# An antibody Fv against a nuclear transport factor 2 family protein

The starting design was an antibody Fv set against helices and loops of a nuclear transport factor 2 family protein from Bacteroidota. All structures and binding effects were computed, and none was measured. HC and LC mark the antibody's heavy and light chains, each numbered sequentially.

Target: MKINVPKDCDNAPKRKIIRDFIIAWFKKEWSDIENIIEDEFQFRIVGKQTVENKKDLQKYLQNGVEVTTLTIDEVLSHGKFGACNGSVELNKQTIDFAYFFSFKSAGKNTVTKISEYKIPCKN

Starting design: VH: QVQLQESGPGLVKPSQTLSLTCSFSGFSLNHPEVSVGWIRQPSGKGLEWLAYIYYDDEKDYNPSLKSRLTISKDTSKNQVSLKITSVTAADTAVYFCARTQYQVFDYWGQGTLVTVSS VL: DIQMTQSTSSLSASVGDRVTITCRASQRIHDFLAWYQQKPGKAVKLLIYYANRLQSGVPSRFSGSGSGTDYTLTISSLQQEDFATYFCQQSFDYPYTFGQGTKLEIK

Structure prediction before any mutation:
């Protein structure tokens, strides 16, 4: 998988966590994801459903598509909130995404809520 | 030009409440990535984080001490205060206030010694 | 709680020496690691944040490295003003915790 992401994240710790989470997510590296998600969390698959336990989230992740390229365009943070957008490529199909994150607090780096927006685009 | 200065009572009797004030200048507590907090150091020992407070009154406390700690701010005076109830000799330490930016204590006061003694 | 261990409590060195100080976390802290310098009667000074980022105004002889659980502060050529106590600190999870410190003394 080819990875095009921001290198330094403007020295912002929440932005680094978001970047590294999205990389681990599309690589399907569950152990790297699990230890930064709170036990009581919400993962909203926008337009479909909300997942609130790690077992179902892991299943959702493992059943996801295999991608060949990940691009993260912007990574933003403000206090305990953050977001990113970008795209993934698979077999000449592009899926555009945005992810919104809520952290436990401004000073704690674990995640309580994620909203996933994915839009298939034609090449 | 960021500066922080602690003030406190010097001596406190056991079971009383310890009150500390941090006066700061060169910045304002008005950004979601900035907080002011308290750290203490018993003589010849390590540093222990106590609490911090953000501009919007979000607060975080050391869980082992949370029941005895209260942090508050007065943004018009650029002051942050800490109270520790029911003090014992174990609370004798140098108390520092410090600014955080992006979860890093980038500026510290010089510290103030508080002794808990009869 | 995440324990931060500095295995060396005291270190003797001479001006001009290369000095390394190590810090180990009891679990992964994802590079949320800072190094501080403390001198008696002075405010504590931030040196390194995010494991390897140099704070503004800190001399370039200071550097940080490491990842996961093992982190290192290096002073490439020790100066007279560098004799102090050095602490590591993790900011990944509450409570934020510090190492016990390494006192760097003149030989």
């Amino acid at each position: 998988m080819k990875i095009n992401v921001p290198k330094d994240c403007d020295n912002a710790p929440k932005r680094k966590i978001i970047r590294d989470f999205i990389i681990a997510w599309f690589k399907k590296e569950w152990s790297d994801i699990e230890n930064i998600i709170e036990d009581e969390f919400q993962f909203r698959i926008v337009g479909k459903q909300t997942v609130e336990n790690k077992k179902d989230l892991q299943k959702y992740l493992q059943n996801g598509v295999e991608v060949t390229t990940l691009t993260i365009d912007e990574v933003l943070s403000h206090g305990k909130f953050g977001a990113c957008n970008g795209s993934v490529e698979l077999n000449k199909q592009t899926i555009d995404f945005a992810y919104f994150f809520s952290f436990k607090s401004a000073g704690k780096n674990t995640v309580t809520k994620i909203s996933e927006y994915k839009i298939p685009c034609k090449n | 030009q960021v500066q922080l200065q602690e003030s406190g009572p010097g001596l406190v009797k056991p079971s009383q409440t310890l009150s500390l004030t941090c006066s700061f200048s060169g910045f304002s507590l008005n950004h979601p990535e900035v907080s002011v907090g308290w750290i203490r150091q018993p003589s010849g020992k390590g540093l222990e984080w106590l609490a911090y407070i953000y501009y919007d009154d979000e607060k975080d406390y050391n869980p082992s001490l949370k029941s005895r700690l209260t942090i508050s701010k007065d943004t018009s005076k650029n002051q942050v205060s800490l109270k520790i109830t029911s003090v014992t000799a174990a609370d004798t330490a140098v108390y520092f206030c410090a600014r955080t930016q992006y979860q890093v204590f980038d500026y510290w006061g010089q510290g103030t010694l508080v002794t808990v003694s009869s | 709680d995440i324990q931060m261990t500095q295995s060396t409590s005291s270190l003797s060195a001479s001006v001009g020496d290369r000095v390394t100080i190590t810090c180990r976390a009891s679990q992964r802290i994802h590079d949320f690691l800072a190094w501080y310098q403390q001198k008696p009667g002075k405010a504590v000074k931030l040196l390194i944040y995010y494991a390897n980022r140099l704070q503004s105004g800190v001399p370039s002889r200071f550097s940080g490295s490491g990842s996961g659980t093992d982190y290192t502060l290096t002073i490439s050529s020790l100066q007279q003003e560098d004799f102090a106590t050095y602490f590591c600190q993790q900011s990944f999870d509450y409570p934020y915790t510090f190492g016990q410190g390494t006192k760097l003394e003149i030989k």

LC CDR3 and HC CDR2 met the target loop around Ser105 to Asn109. HC CDR3 and LC Phe32 lay against the target helix carrying Pro13, LC Arg28 paired with target Asp32, and HC CDR1 reached target His78 and Gly79. Each step was made from, and compared with, the best design so far, called the reference.

## LC CDR3 and CDR1

Step 1 was LC Y94T, after which predicted binding improved. The tyrosine had rested against target Lys108; threonine kept that contact and added hydrogen bonds to it from both side chain and backbone. HC Asp60 gained a salt bridge to the same lysine, while HC Tyr52 and LC His30 gained hydrogen bonds to target Ser105 and Asn35, respectively. A small polar residue may have let the lysine settle among its partners. The swap was kept.

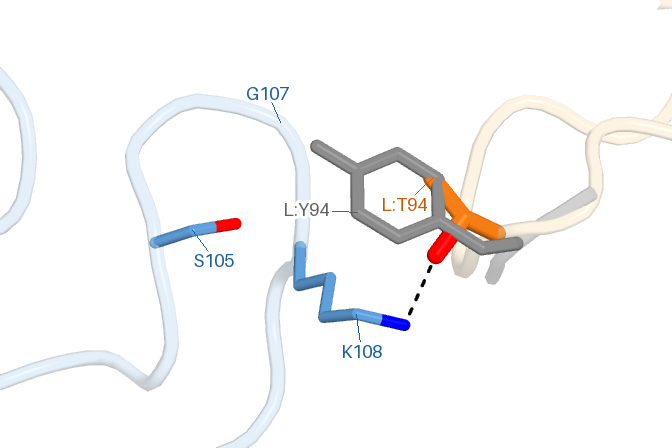
LC Y94T beside target Ser105, Gly107 and Lys108, with the old side chain gray, the new one orange and the target residues blue. Dashes in these pictures mark polar contacts in a single prediction; the text counts only contacts that most of the models share.

With LC F32L in step 2, the modelled complex seemed far more tightly bound. Leucine touched target Pro13, Ile17 and Asn109, just as phenylalanine had, while LC Gln27 and LC Phe92 both picked up contact with target Asn35. The smaller, flexible hydrophobe perhaps fitted better between helix and loop, letting its neighbours close in. This variant became the reference.

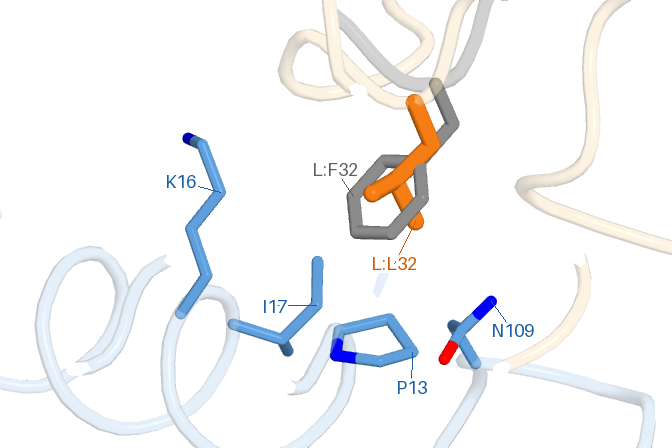
LC F32L with target Pro13, Lys16, Ile17 and Asn109.

On the prediction for step 3, LC Q27L would make binding about the same. Glutamine's hydrogen bond to target Asn35 gave way to a glancing contact. That bond was apparently worth little, as is common where water can compete for polar groups. The reference kept glutamine.

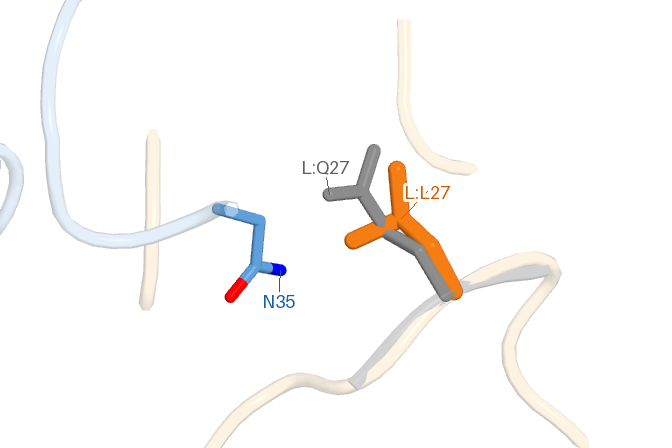
LC Q27L next to target Asn35.

## HC CDR2 and the target loop

Predicted binding after HC E58R, step 4, was reduced. Glutamate had lain against target Ser105 and Ala106 and hydrogen-bonded to the backbone of Ala106 and Gly107. Arginine only grazed target Gly79 and Ala106, and the salt bridge from HC Asp60 to target Lys108 went too. A carboxylate can accept hydrogen bonds from backbone amides and an arginine side chain cannot, which plausibly explained the loss. The swap was dropped.

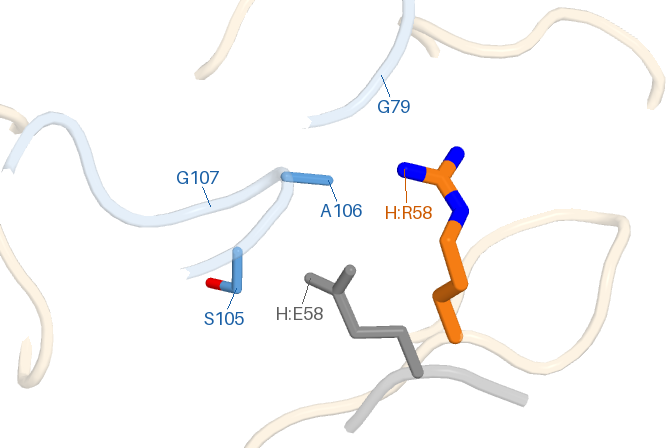
HC E58R with target Gly79, Ser105, Ala106 and Gly107.

With HC Y52F in step 5, the modelled complex seemed about as tightly bound. Tyrosine had hydrogen-bonded to target Ser105 and the Gly107 backbone, whereas phenylalanine held no stable contact. HC Glu58 also lost part of its hold on the loop but paired with target Lys80. Neighbours seemed to compensate, since HC Tyr54 now bonded to the target Gly107 backbone and HC Asp60 to target Ser105. The reference stood.

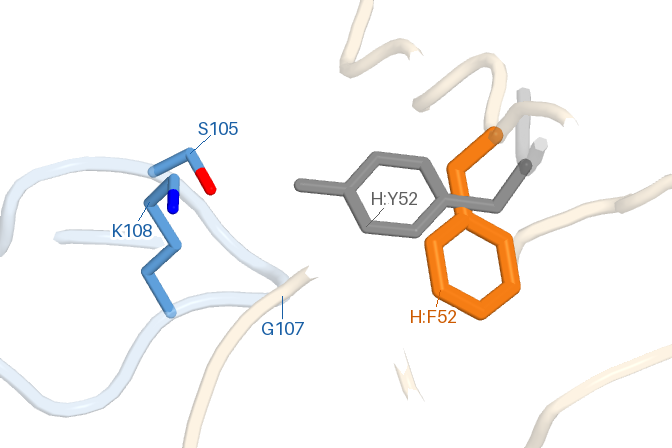
HC Y52F near target Ser105, Gly107 and Lys108.

## LC CDR3 and HC CDR1

Step 6, LC F92A, was predicted to make binding far weaker. The ring had nestled among target Ile17, Asn35, Ile36, Asn109 and Thr110, spanning the helices and the loop. Alanine retained only a backbone hydrogen bond to target Asn109. A methyl group presumably left this partly hydrophobic patch unfilled, and new contacts elsewhere did not make up for it. Phenylalanine stayed.

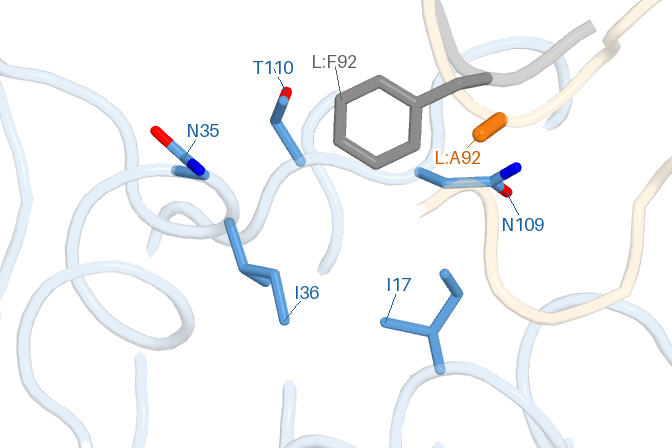
LC F92A among target Ile17, Asn35, Ile36, Asn109 and Thr110.

After HC E33N, step 7, computed binding was essentially unchanged. Glutamate had hydrogen-bonded to the backbone of target Gly79, and asparagine found no lasting partner. This suggested that the bond contributed little. The swap was not carried forward.

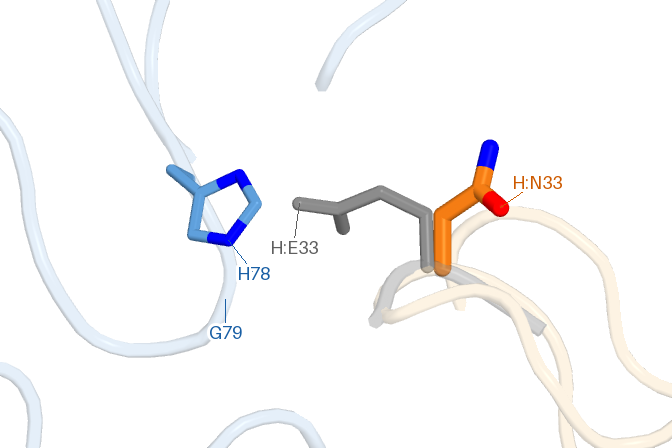
HC E33N beside target His78 and Gly79.

With LC T94W in step 8, the predicted complex seemed far more loosely bound. Tryptophan leaned on target Ser105 and Lys108 but gave up threonine's hydrogen bonds to the lysine. HC Asp60 lost its salt bridge, and HC Glu58 its bond to target Gly107. Together with the starting tyrosine, this implied that large rings here disturbed the polar network around the loop. Threonine was retained.

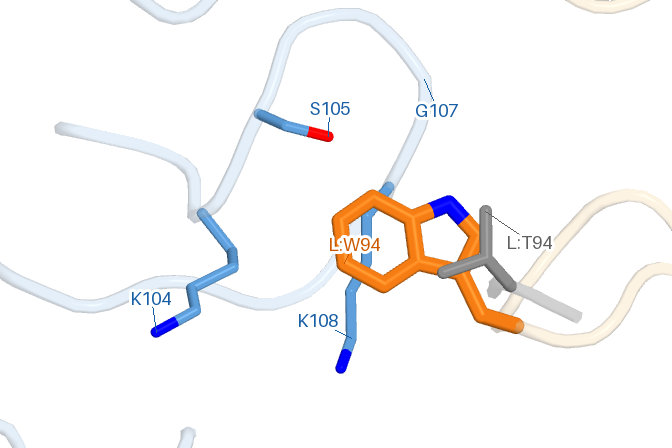
LC T94W with target Lys104, Ser105, Gly107 and Lys108.

## The CDR1 loops and HC CDR2

Step 9 combined HC Y54I/LC H30F, which on this prediction would make binding weaker. HC Tyr54 had covered target Ala106 and Gly107, while isoleucine scarcely reached Ala106. LC His30 had touched target Ile17 and Ile36 and hydrogen-bonded to Asn35 and, through its backbone, Lys16; phenylalanine kept only the Ile36 contact. The HC Asp60 salt bridge also disappeared. Both sites shed contacts, so neither swap could be blamed alone, and both were dropped.

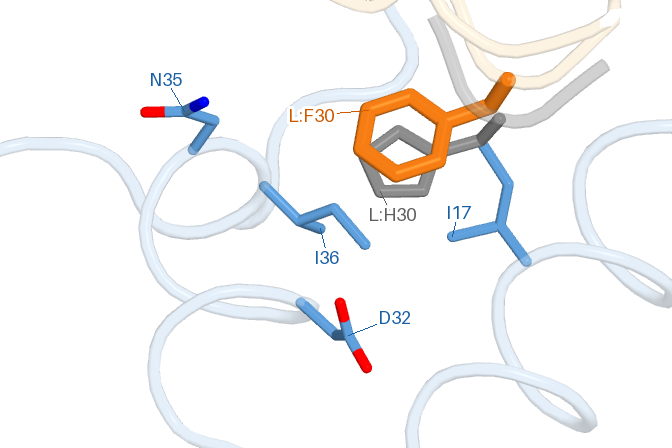
LC H30F with target Ile17, Asp32, Asn35 and Ile36.

Predicted binding improved after step 10, HC E33R/LC D31G. Arginine gave up glutamate's bond to target Gly79 and made no steady replacement. LC Asp31 had lain against target Lys16 in a salt bridge, whereas glycine hardly met it. LC His30 lost its bond to that lysine, and LC Tyr50 let go of target Asn11. These losses did not explain the gain. Both swaps entered the reference.

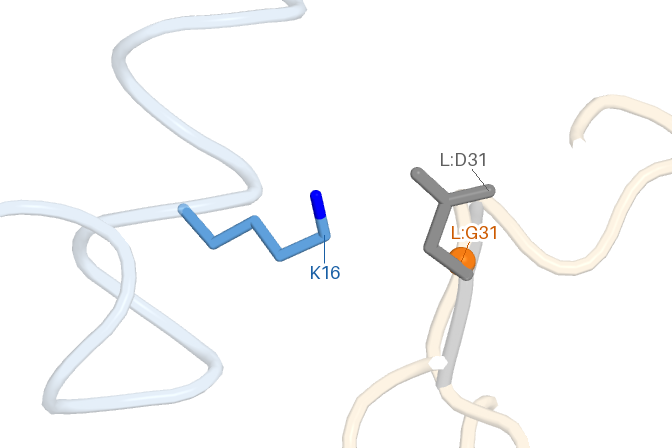
LC D31G next to target Lys16.

With the reversal HC R33E in step 11, the modelled complex seemed about as tightly bound. The bond to the target Gly79 backbone returned, and LC Tyr50 gained contact with target Lys16. Since glutamate and arginine fared alike, the preceding gain probably came from LC D31G, perhaps through the extra room or backbone freedom that glycine allows. The reference kept HC Arg33.

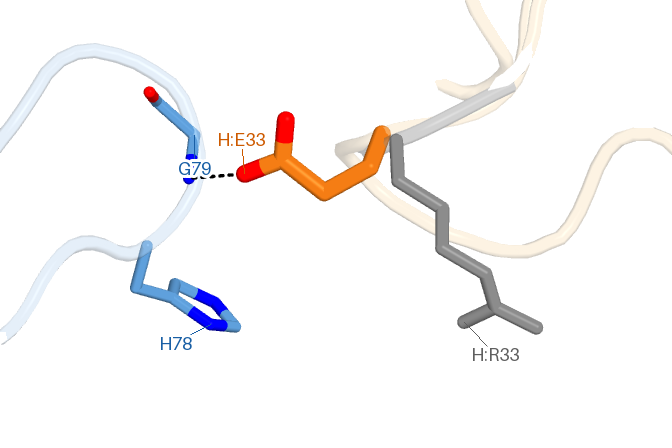
HC R33E near target His78 and Gly79.

## The CDR3 loops

On the prediction for step 12, HC Y102F would make little difference to binding. Either ring sat against target Ala12 and Pro13. Those side chains are nonpolar, so the ring probably supplied the useful contact and the hydroxyl was dispensable. Tyrosine remained.

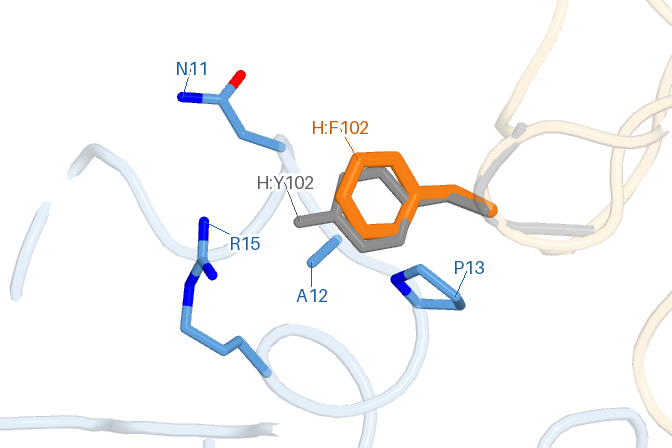
HC Y102F with target Asn11, Ala12, Pro13 and Arg15.

After LC D93Q, step 13, predicted binding was reduced. Aspartate had formed a salt bridge with target Lys108, while neutral glutamine made no persistent contact. HC Tyr52 shifted its hydrogen bond from target Ser105 to the lysine, and HC Tyr54 came away from target Ala106. The negative charge seemed to help hold this loop in place, and aspartate stayed.

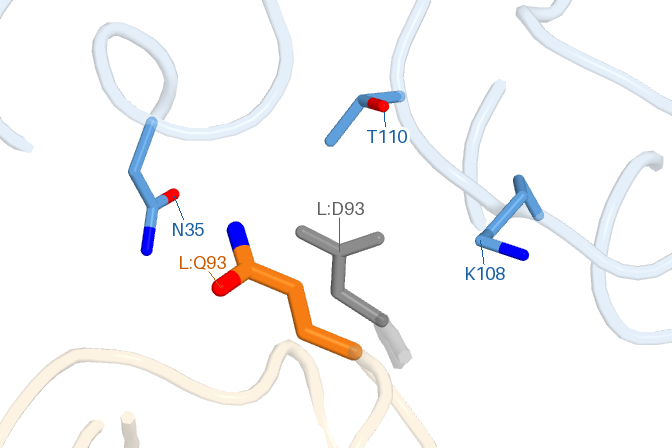
LC D93Q beside target Asn35, Lys108 and Thr110.

## The target's Pro13 helix and Lys108 loop

With LC L32H in step 14, the computed complex seemed far more loosely bound. Leucine had fitted against target Pro13, Ile17 and Asn109, but the histidine variant could not be placed reliably, so its contacts were unknown. A polar ring may have been a poor match for this largely nonpolar surface. Leucine was kept.

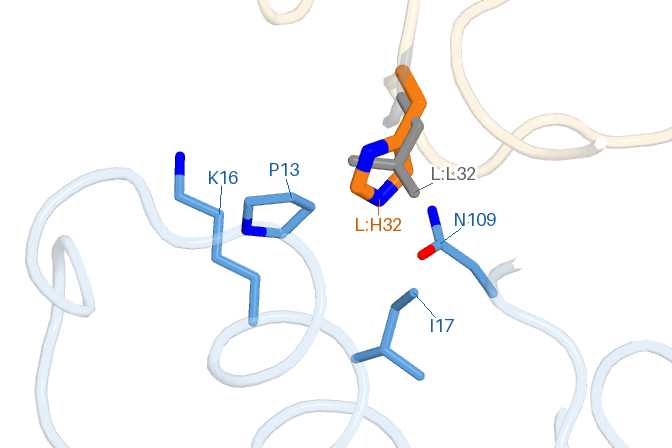
LC L32H with target Pro13, Lys16, Ile17 and Asn109.

Step 15, HC Y52W/LC T94E, was predicted to make binding far weaker. Tryptophan lost tyrosine's contacts with target Ser105 and Gly107. Glutamate still lay against target Lys108, exchanging threonine's hydrogen bond for a salt bridge. HC Glu58 also parted from target Ala106, and HC Gln103 from target Pro13. Tryptophan's bulk or an excess of acids around the lysine could have been responsible, but the swaps were not tested separately. Neither was kept.

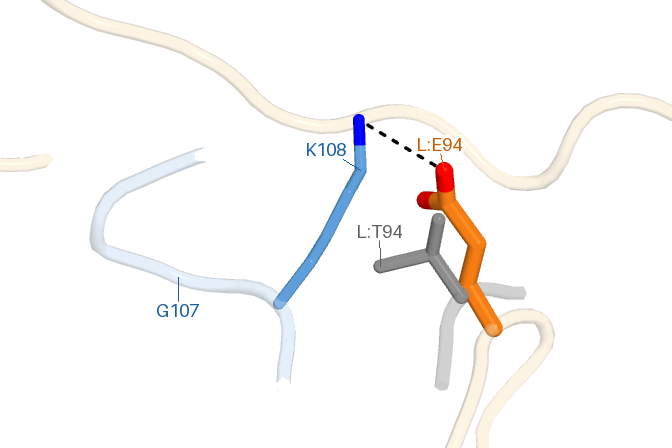
LC T94E near target Gly107 and Lys108.

## The whole interface

The best design was that of step 10, carrying LC D31G/F32L/Y94T and HC E33R. Its predicted binding was far better than that of the start, and its interface was modelled with confidence.

Final design: VH: QVQLQESGPGLVKPSQTLSLTCSFSGFSLNHPRVSVGWIRQPSGKGLEWLAYIYYDDEKDYNPSLKSRLTISKDTSKNQVSLKITSVTAADTAVYFCARTQYQVFDYWGQGTLVTVSS VL: DIQMTQSTSSLSASVGDRVTITCRASQRIHGLLAWYQQKPGKAVKLLIYYANRLQSGVPSRFSGSGSGTDYTLTISSLQQEDFATYFCQQSFDTPYTFGQGTKLEIK

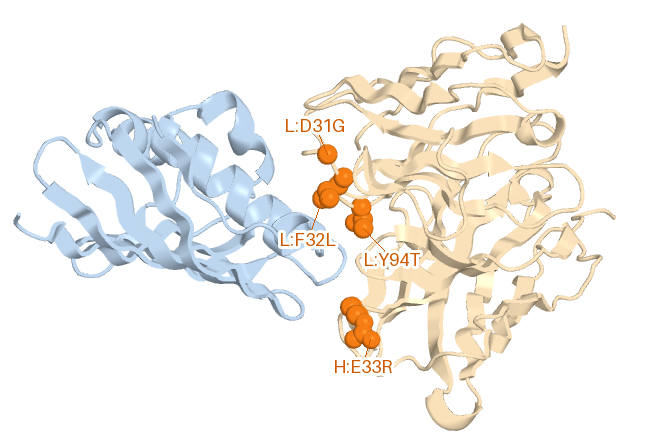
The final complex, with the target pale blue, the antibody pale orange and side chains that differ from the start as orange spheres.

The predictions favored a hydrophobic core supplied by the light chain: a large ring at LC 92 against target Ile17 and Ile36, and leucine at LC 32 against target Pro13 and Ile17, with glycine preceding it at LC 31. Around target Ser105 to Lys108, they favored a polar network, with an acid at HC 58 for the backbone, an acid at LC 93 for the lysine, and a small hydrogen-bonding threonine at LC 94.

They disfavored shrinking LC 92 to alanine, placing rings at LC 32 or LC 94, and reversing the charge at HC 58 or removing it at LC 93. The pairs HC Y54I/LC H30F and HC Y52W/LC T94E also fared poorly. LC 27 and HC 33 tolerated the swaps tried, and HC Tyr52 and HC Tyr102 could each spare the hydroxyl. Overall, predicted binding seemed to depend more on side-chain fit in the core and at the loop than on keeping every polar contact.